# Editing a nanobody against a DUF1795 domain-containing protein

The target is a DUF1795 domain-containing protein from Acidobacteriota.

Target sequence: MRTWALPLLCTVCLFAESAAGVRWTAPAGWKSEGTRPMRAASYAVPATQPDTENGECVVYFFGAGQGGGIEANIERWKGQFQSAGKPPAAKVNKKTVNTLAVTTVDMSGTYTGMGGPMAVQKTARPGYRLLGAIIEAPGGNLFVKFTGPAKTVGANQQRFEQFVASFRKN

Starting nanobody, numbered sequentially along the chain: QVQLVESGGGLVQPGRSLRLSCAASGYTIKEDTIAWYRQAPGKQRELVASITSGLNTYYADSVKGRFTISRDNGKNTVYLQMNSLKPEDTAVYYCNVVLQDYWGQGTQVTVSS

In silico complex, binder last:
């Protein structure tokens, strides 16, 4: 028997993650935490010294037409940060990635969004950064949120940009 | 300042019902996806239910058919109706604005015979 293998298995899509009619590739070194409801992907991003806290990158998906508007979410993300006692300026760019409309956002400051008892305390986190991308996919918007200590996020900025650039239609 | 305040917890016998409320202040939740999580002592927090602004819902398998999430945007509040309660439902219940990562303080639910 020589040759007739089944065409295997681009179910090697074990490396390609997908939702909403698009797929992407996680950056090397980011540790996948799998899928969960509302989280099409979650990645732990190893801390870059002297930071000791990992960054987190999550791909949220809430279904077609869900999740709220692009500008509204950017404003709400800004509201999670303070710079001199008020929301920071955010750097917002719109672009096309592999035929997908993408809005990216970049902001830094003291992060005040974490609450509740699961946090050891409801303490503001100075020196935090958010890199975000809202990707308009065929099946609905994907909300990509990468947060963490600023040095860790900064050391991974190129990886985040490559991650966003990897999103494409199935 | 954004606050989420859960209420409606308590001690009940198995098979009874409770209704939890999550009221938001300093923040209007009508455009957000809201989730209920629970955490039992010594366990990791788990997702129980969620509801989008368009009223799409999710339920964990362990609560499907017993729990109902709903929202009243006019009152800036989300509810969790918990029917047919079991001892395994004993936990602190937290509400969460998913994409914005706001959390409430939690309300204790204890189901004990």
């Amino acid at each position: 028997m020589r040759t007739w293998a089944l065409p295997l298995l681009c179910t090697v899509c074990l490396f390609a993650e997908s939702a909403a009619g698009v797929r992407w590739t996680a950056p090397a070194g980011w540790k996948s935490e799998g899928t969960r409801p509302m989280r099409a992907a979650s990645y732990a991003v190893p801390a870059t010294q002297p930071d000791t806290e990992n960054g987190e990158c999550v791909v949220y998906f809430f279904g077609a037409g869900q999740g709220g508007g692009i500008e509204a979410n950017i404003e709400r993300w800004k509201g999670q940060f303070q710079s001199a006692g008020k929301p920071p300026a955010a750097k917002v760019n719109k672009k096309t990635v592999n035929t997908l409309a993408v809005t990216t956002v970049d902001m830094s400051g003291t992060y005040t969004g974490m609450g509740g008892p699961m946090a050891v305390q409801k303490t503001a986190r100075p020196g935090y950064r958010l890199l975000g991308a809202i990707i308009e996919a065929p099946g609905g918007n994907l909300f990509v949120k990468f947060t963490g200590p600023a040095k860790t996020v900064g050391a991974n900025q190129q990886r985040f940009e490559q991650f966003v650039a990897s999103f494409r239609k199935n | 300042q954004v606050q989420l305040v859960e209420s409606g917890g308590g001690l009940v016998q198995p098979g009874r019902s409770l209704r939890l409320s999550c009221a938001a202040s300093g923040y209007t939740i009508k455009e957000d996806t809201i989730a209920w999580y629970r955490q039992a002592p010594g366990k990791q927090r788990e997702l129980v239910a969620s509801i989008t602004s368009g009223l799409n819902t999710y339920y964990a398998d362990s609560v499907k058919g017993r729990f109902t999430i709903s929202r009243d945007n006019g009152k800036n509040t989300v509810y969790l109706q918990m029917n047919s309660l079991k001892p395994e439902d004993t936990a602190v219940y937290y509400c969460n604005v998913v994409l914005q990562d706001y959390w409430g303080q939690g309300t204790q639910v204890t189901v004990s015979s």

All structures and binding outcomes here come from computational prediction, not from measurement.

## G54S + L99P + Y102W

This mutant is predicted to be strongly deleterious. In the starting nanobody, the backbone of G54 in CDR2 hydrogen-bonds to target Q66. In CDR3, Y102 rests against target G113, while L99 nestles among target Y60, F62, W77 and F143 and forms backbone hydrogen bonds to W77 and K145. The mutant cannot be placed reliably on the target. Proline, with its compact ring and no backbone NH, is a plausible cause, but the edits are not separated. The starting sequence remains the working design.

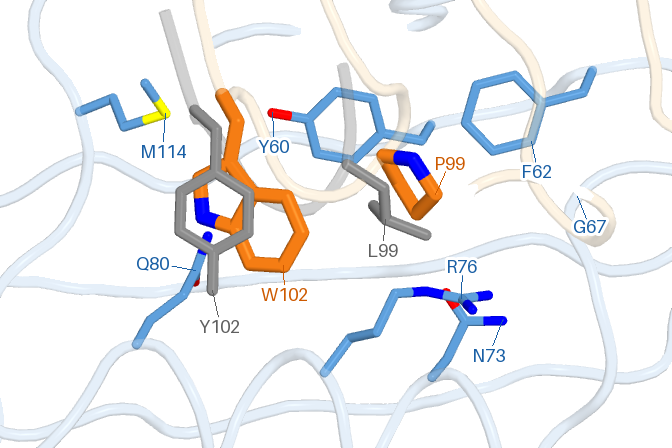
L99P and Y102W near target Y60, F62, R76 and M114, with old side chains in gray, new ones in orange and target residues in blue. These views use one predicted model apiece and draw its polar contacts as dashes; the text goes by what most predictions agree on, which may be fewer bonds.

## T52L

Predicted affinity decreases sharply with T52L. In CDR2, T52 both lies against target Q66 and hydrogen-bonds to it. Leucine preserves the touch but has no hydroxyl to offer the glutamine amide, which suggests that nonpolar contact alone is insufficient here. The working design keeps T52.

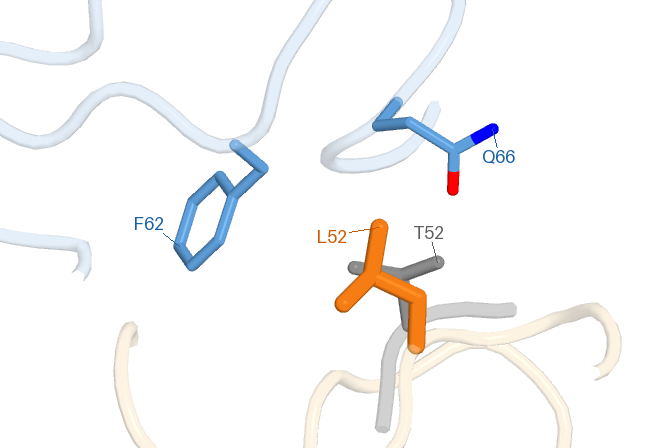
T52L beside target F62 and Q66.

## T33V + G54S + Q100N

Together these edits cause a large decrease in predicted affinity and are set aside. V33 in CDR1 meets target F62 as threonine did, and S54 adds a side-chain hydrogen bond to target Q66. In CDR3, the shorter N100 gives up the glutamine's hydrogen bond to target N73 and bonds to R76 instead.

Neighboring L99 loses target F143 and its backbone bond to K145, picking up R76 and Q80. CDR3 appears to have shifted, though no single edit can be blamed.

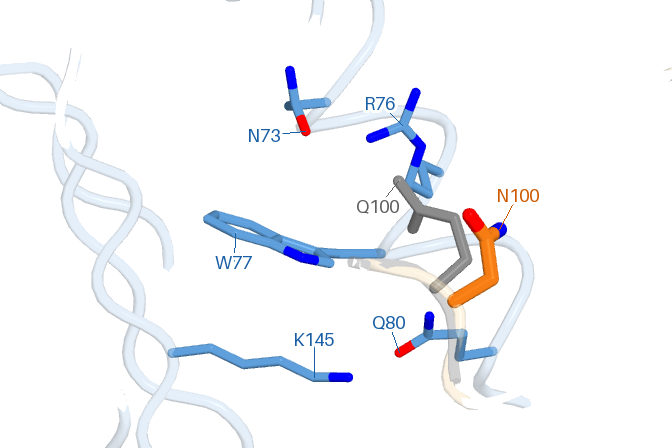
Q100N among target N73, R76, W77 and Q80.

## L99T

On its own, L99T is predicted to be severely deleterious, so leucine stays. No dependable bound arrangement emerges for the mutant. Threonine is smaller and more polar than leucine, and probably cannot fill the aromatic pocket formed by target Y60, F62, W77 and F143.

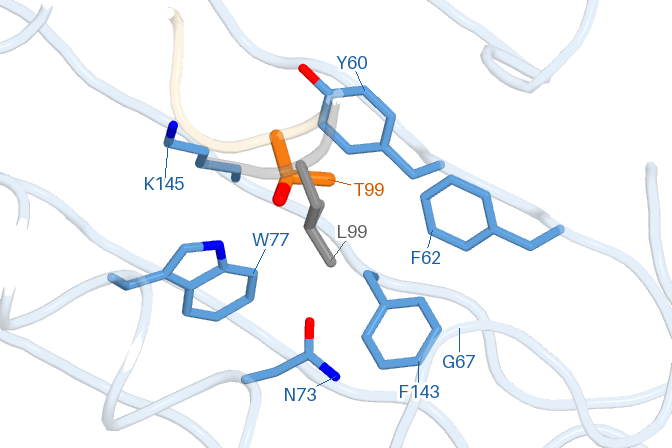
L99T with target Y60, F62, W77 and F143.

## Y27R + S53F + L99I

Predicted affinity decreases steeply for this mutant, which is not retained. Y27 in CDR1 lies along target R76 and hydrogen-bonds to it. Arginine in its place brings like charges together, although binder E31 gains a salt bridge to R76. In CDR2, F53 remains at the margin near target Q66, much like the serine.

I99 reaches the same aromatic residues as leucine but loses the backbone bond to target W77. Either charge repulsion or the altered fit in the pocket could contribute.

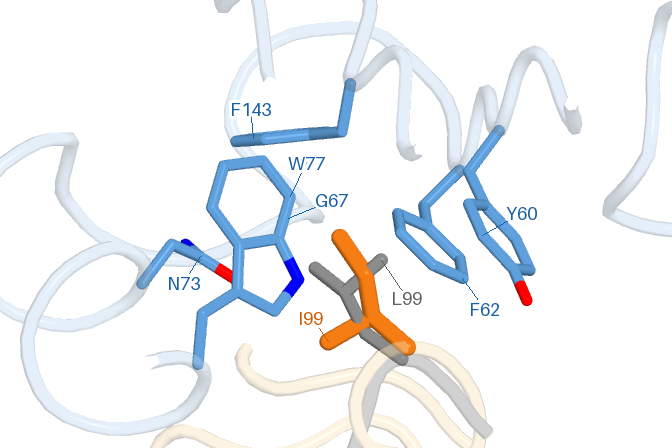
L99I with target Y60, F62, W77 and F143.

## Y102F

Y102F is predicted to be neutral, and the working design is unchanged. The tyrosine touches target G113, whereas phenylalanine only grazes the adjacent M114. The hydroxyl seems to contribute little at this edge of the interface.

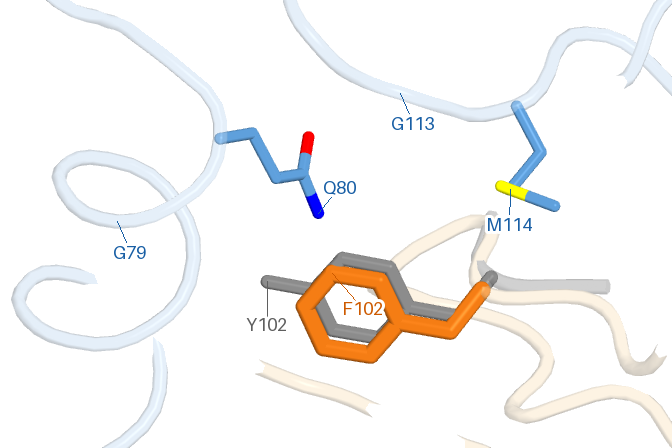
Y102F near target Q80, G113 and M114.

## V98P

With V98P, predicted affinity increases. This CDR3 valine contacts target M38, Y60 and F62. Proline keeps M38, trades the other contacts for a backbone hydrogen bond to Y60, and is accompanied by new hydrogen bonds from binder S53 to target Q66.

Because proline restricts backbone rotation, it may hold the loop in a suitable shape just ahead of L99. The mutant becomes the working design.

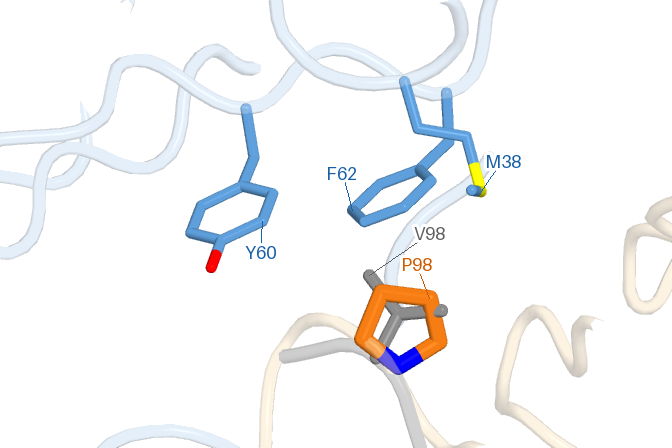
V98P beside target M38, Y60 and F62.

## Q100Y

Tyrosine at position 100 is predicted to be highly deleterious. Q100 in the working design hydrogen-bonds to target N73 and W77. Y100 keeps the bond to N73, replaces the W77 bond with one to R76, and spreads against N73, R76, W77 and Q80.

The broader contact does not help. The glutamine amide may suit the geometry of this helical site better than a rigid ring, and Q100 is kept.

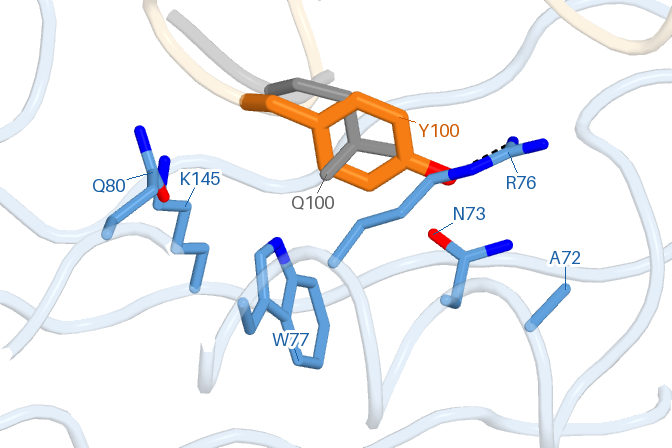
Q100Y among target N73, R76, W77 and Q80.

## S50V + T52S + G54E

These CDR2 edits produce a large decrease in predicted affinity and are dropped. V50 touches target M38 as serine did. S52 preserves the hydrogen bond to target Q66 but loses threonine's close packing, while E54 leans against Q66 without glycine's backbone bond. A looser hold on Q66 is a reasonable explanation, though the share of each edit is unknown.

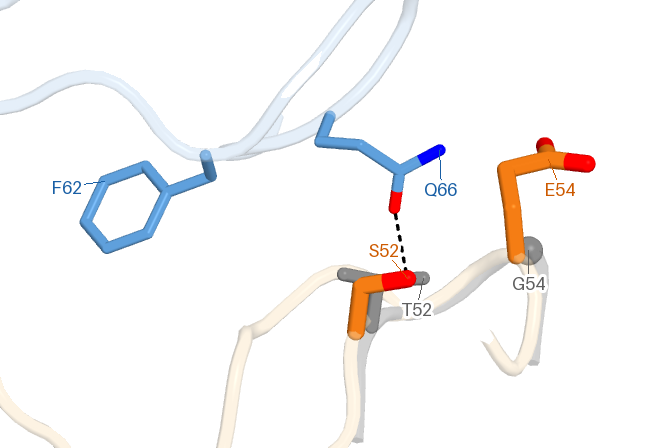
T52S and G54E near target F62 and Q66.

## G54L

G54L is predicted to be deleterious, and glycine stays. Leucine lies against target Q66, but the backbone hydrogen bond disappears and the hydrocarbon side chain cannot replace it. As at binder position 52, Q66 seems to prefer a polar partner.

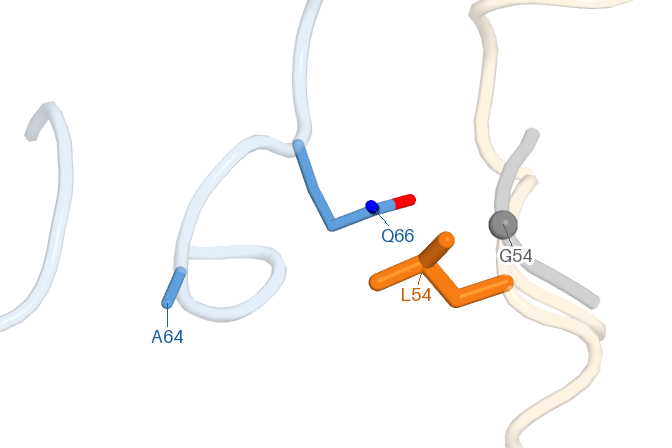
G54L beside target A64 and Q66.

## Y58K + L99I + D101E

Predicted affinity decreases greatly, leaving the working design as it was. Lysine at position 58 in CDR2 abandons the tyrosine's contact with target P37, and I99 again lacks the backbone bond to target W77. In CDR3, D101 hydrogen-bonds to target Y111. The longer E101 bonds to Y60 instead and forms a salt bridge with R39, but also approaches the like-charged target E56.

The binder's S53 bonds to Q66 and its Q100 bond to N73 vanish too. With such widespread changes, the cause cannot be narrowed to one edit.

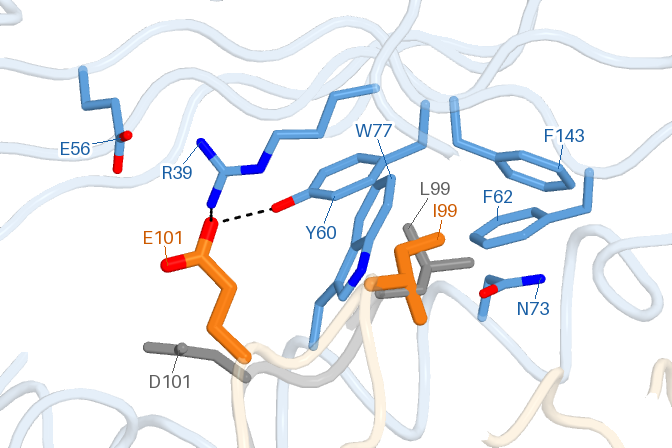
L99I and D101E with target R39, E56, Y60, F62 and W77.

## G54T

Threonine at position 54 is predicted to be neutral and is not adopted. Its hydroxyl hydrogen-bonds to target Q66 in place of glycine's backbone, and binder P98 gains contact with target F62. Set beside G54L, this suggests that the position accepts a side chain provided some hydrogen bond to Q66 survives.

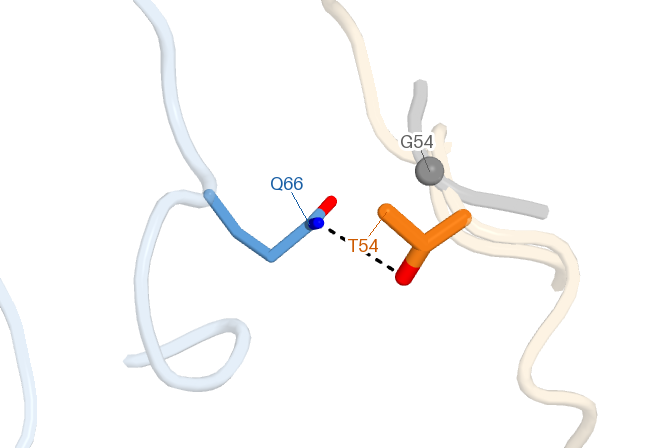
G54T beside target Q66.

## E31D

E31D leaves predicted affinity essentially unchanged. The CDR1 glutamate only brushes target G67, G68, G69 and R76, and aspartate stays loosely near G67 and G68. Shortening such a peripheral side chain while preserving its charge apparently matters little. E31 remains.

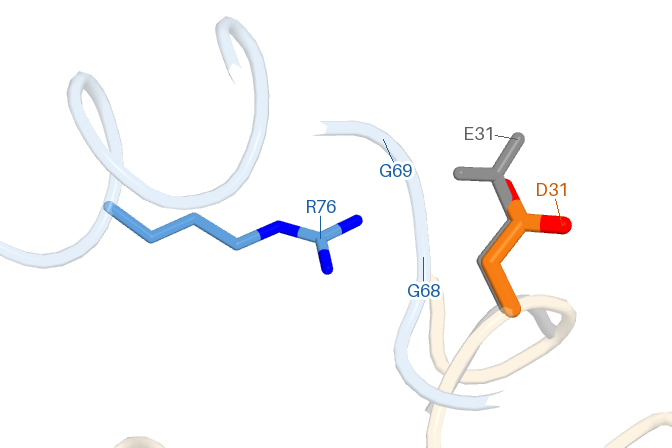
E31D near target G68, G69 and R76.

## Y102M

The edit Y102M is predicted to be beneficial, and it enters the working design. By now Y102 makes only glancing contact with target R76, Q80 and M114, and methionine merely skims M114. The contacts do not explain the gain. A flexible chain may be easier to accommodate here than the ring of tyrosine or phenylalanine, but that is conjecture.

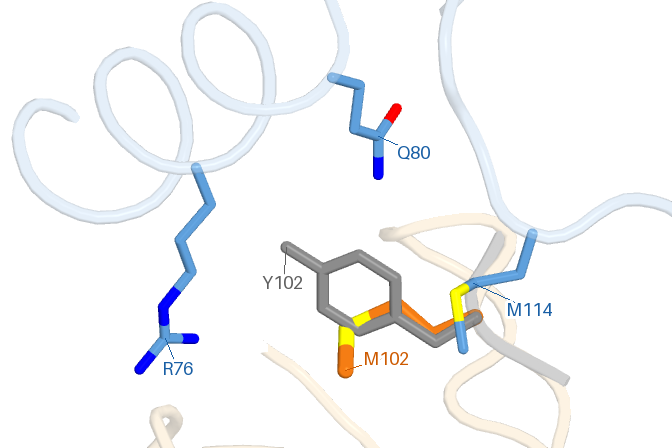
Y102M near target R76, Q80 and M114.

## Q100N

Made alone, Q100N brings a large decrease in predicted affinity. Asparagine still lies against target R76 and keeps the backbone bond to Q80, but loses the hydrogen bonds to N73 and W77. Binder L99 also slips away from W77, and binder S53 releases target Q66.

Asparagine has the same amide as glutamine on a chain one methylene shorter, so reach is probably decisive. Q100 stays, and both of its single replacements have lacked the bond to W77.

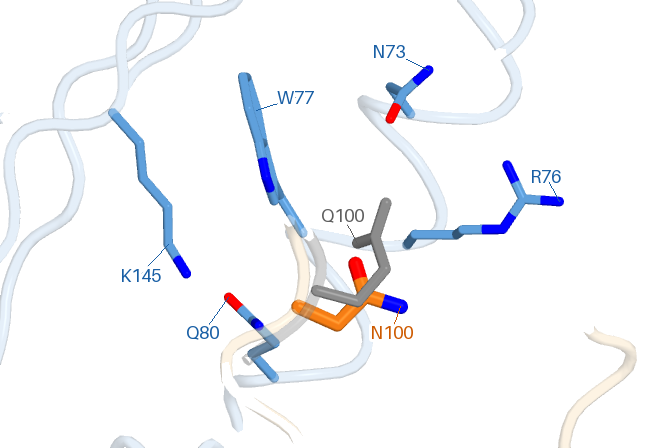
Q100N among target N73, R76, W77 and Q80.

## Y27E + T28V + G54S

Predicted affinity increases with this combination, which becomes the working design. E27 maintains contact with target R76 and replaces the tyrosine's hydrogen bond with a salt bridge. Next to it in CDR1, T28 had only a faint contact with R76, and V28 has no lasting one. S54 hydrogen-bonds to target Q66 through its side chain.

Farther away, binder R45 and D101 gain hydrogen bonds to the backbone of target A119 and G115, respectively, while framework Y94 and W103 lose contact with P117 and G115. Charge pairing with R76 is an attractive explanation, but none of these edits is isolated.

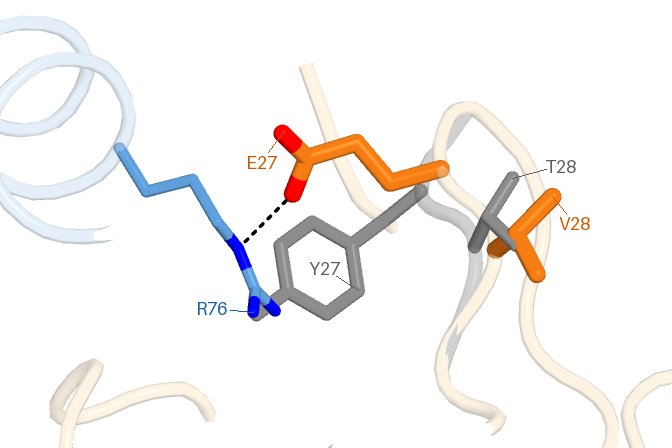
Y27E and T28V beside target R76.

## L99D

Aspartate at position 99 is predicted to be profoundly deleterious, and leucine is retained. L99 now contacts target G67 as well as the aromatic pocket, whereas the mutant yields no trustworthy complex. Burying a short, charged side chain among those rings would probably cost hydration and leave nonpolar space unfilled, even with target K145 nearby.

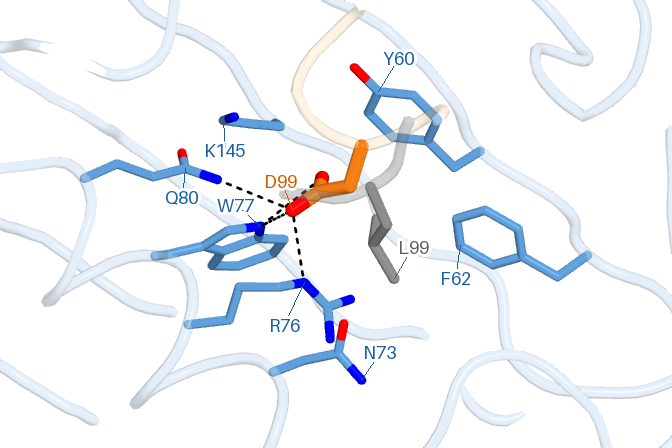
L99D with target Y60, F62, W77 and K145.

## S50F

S50F is predicted to be neutral and is not carried forward. Phenylalanine contacts target M38 as serine does, but binder T33 and A35 lose their contacts with that methionine, and binder R45 loses its bond to target A119. The ring may simply displace other interactions without adding to them.

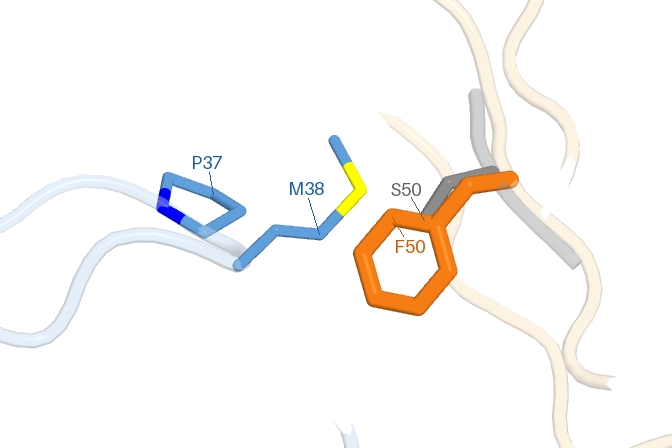
S50F beside target P37 and M38.

## The resulting design

The best design overall carries Y27E + T28V + G54S + V98P + Y102M. Its predicted affinity is far higher than that of the starting nanobody, and its interface is modelled with confidence.

Final sequence: QVQLVESGGGLVQPGRSLRLSCAASGEVIKEDTIAWYRQAPGKQRELVASITSSLNTYYADSVKGRFTISRDNGKNTVYLQMNSLKPEDTAVYYCNVPLQDMWGQGTQVTVSS

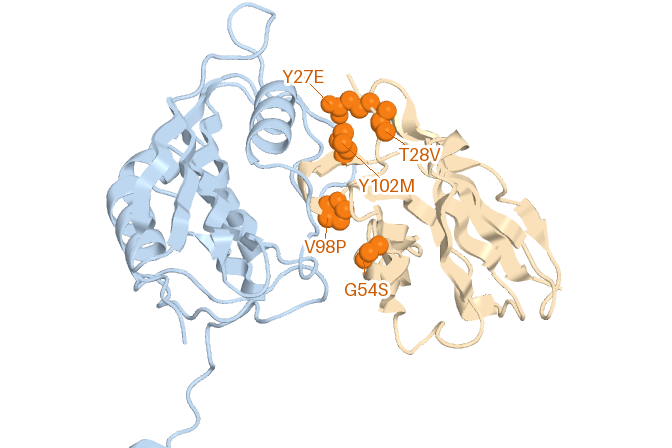
The whole final complex, with the target in pale blue, the binder in pale orange and side chains that differ from the start as orange spheres.

## What the target wants from a binder

The predictions favor an interface centered on CDR3. Binder position 99 calls for leucine in the pocket of target Y60, F62, W77 and F143, with backbone bonds to W77 and K145. Threonine and aspartate fare very poorly there, as does every combination containing proline or isoleucine. Position 100 favors glutamine, which reaches target N73 and W77, over a shorter amide or an aromatic ring. Proline is preferred to valine at 98, and methionine to tyrosine at 102.

Target Q66 favors small hydrogen-bonding partners in CDR2: threonine at 52, serine at 53, and glycine, serine or threonine at 54. Leucine is best avoided at both 52 and 54. Target R76 pairs with binder E27 and D32, so acidic side chains look suitable there and positive charge looks risky, although position 27 changes only in combinations.

Around this core, binder T33, A35, L47, S50 and Y58 cover target P37 and M38, while Q44, R45, D101 and W103 engage the target loop from Y111 to A119. Phenylalanine at 50 and aspartate at 31 are tolerated without gain. Overall, the predictions favor preserving the leucine pocket and well-placed hydrogen bonds over adding bulk for more contact.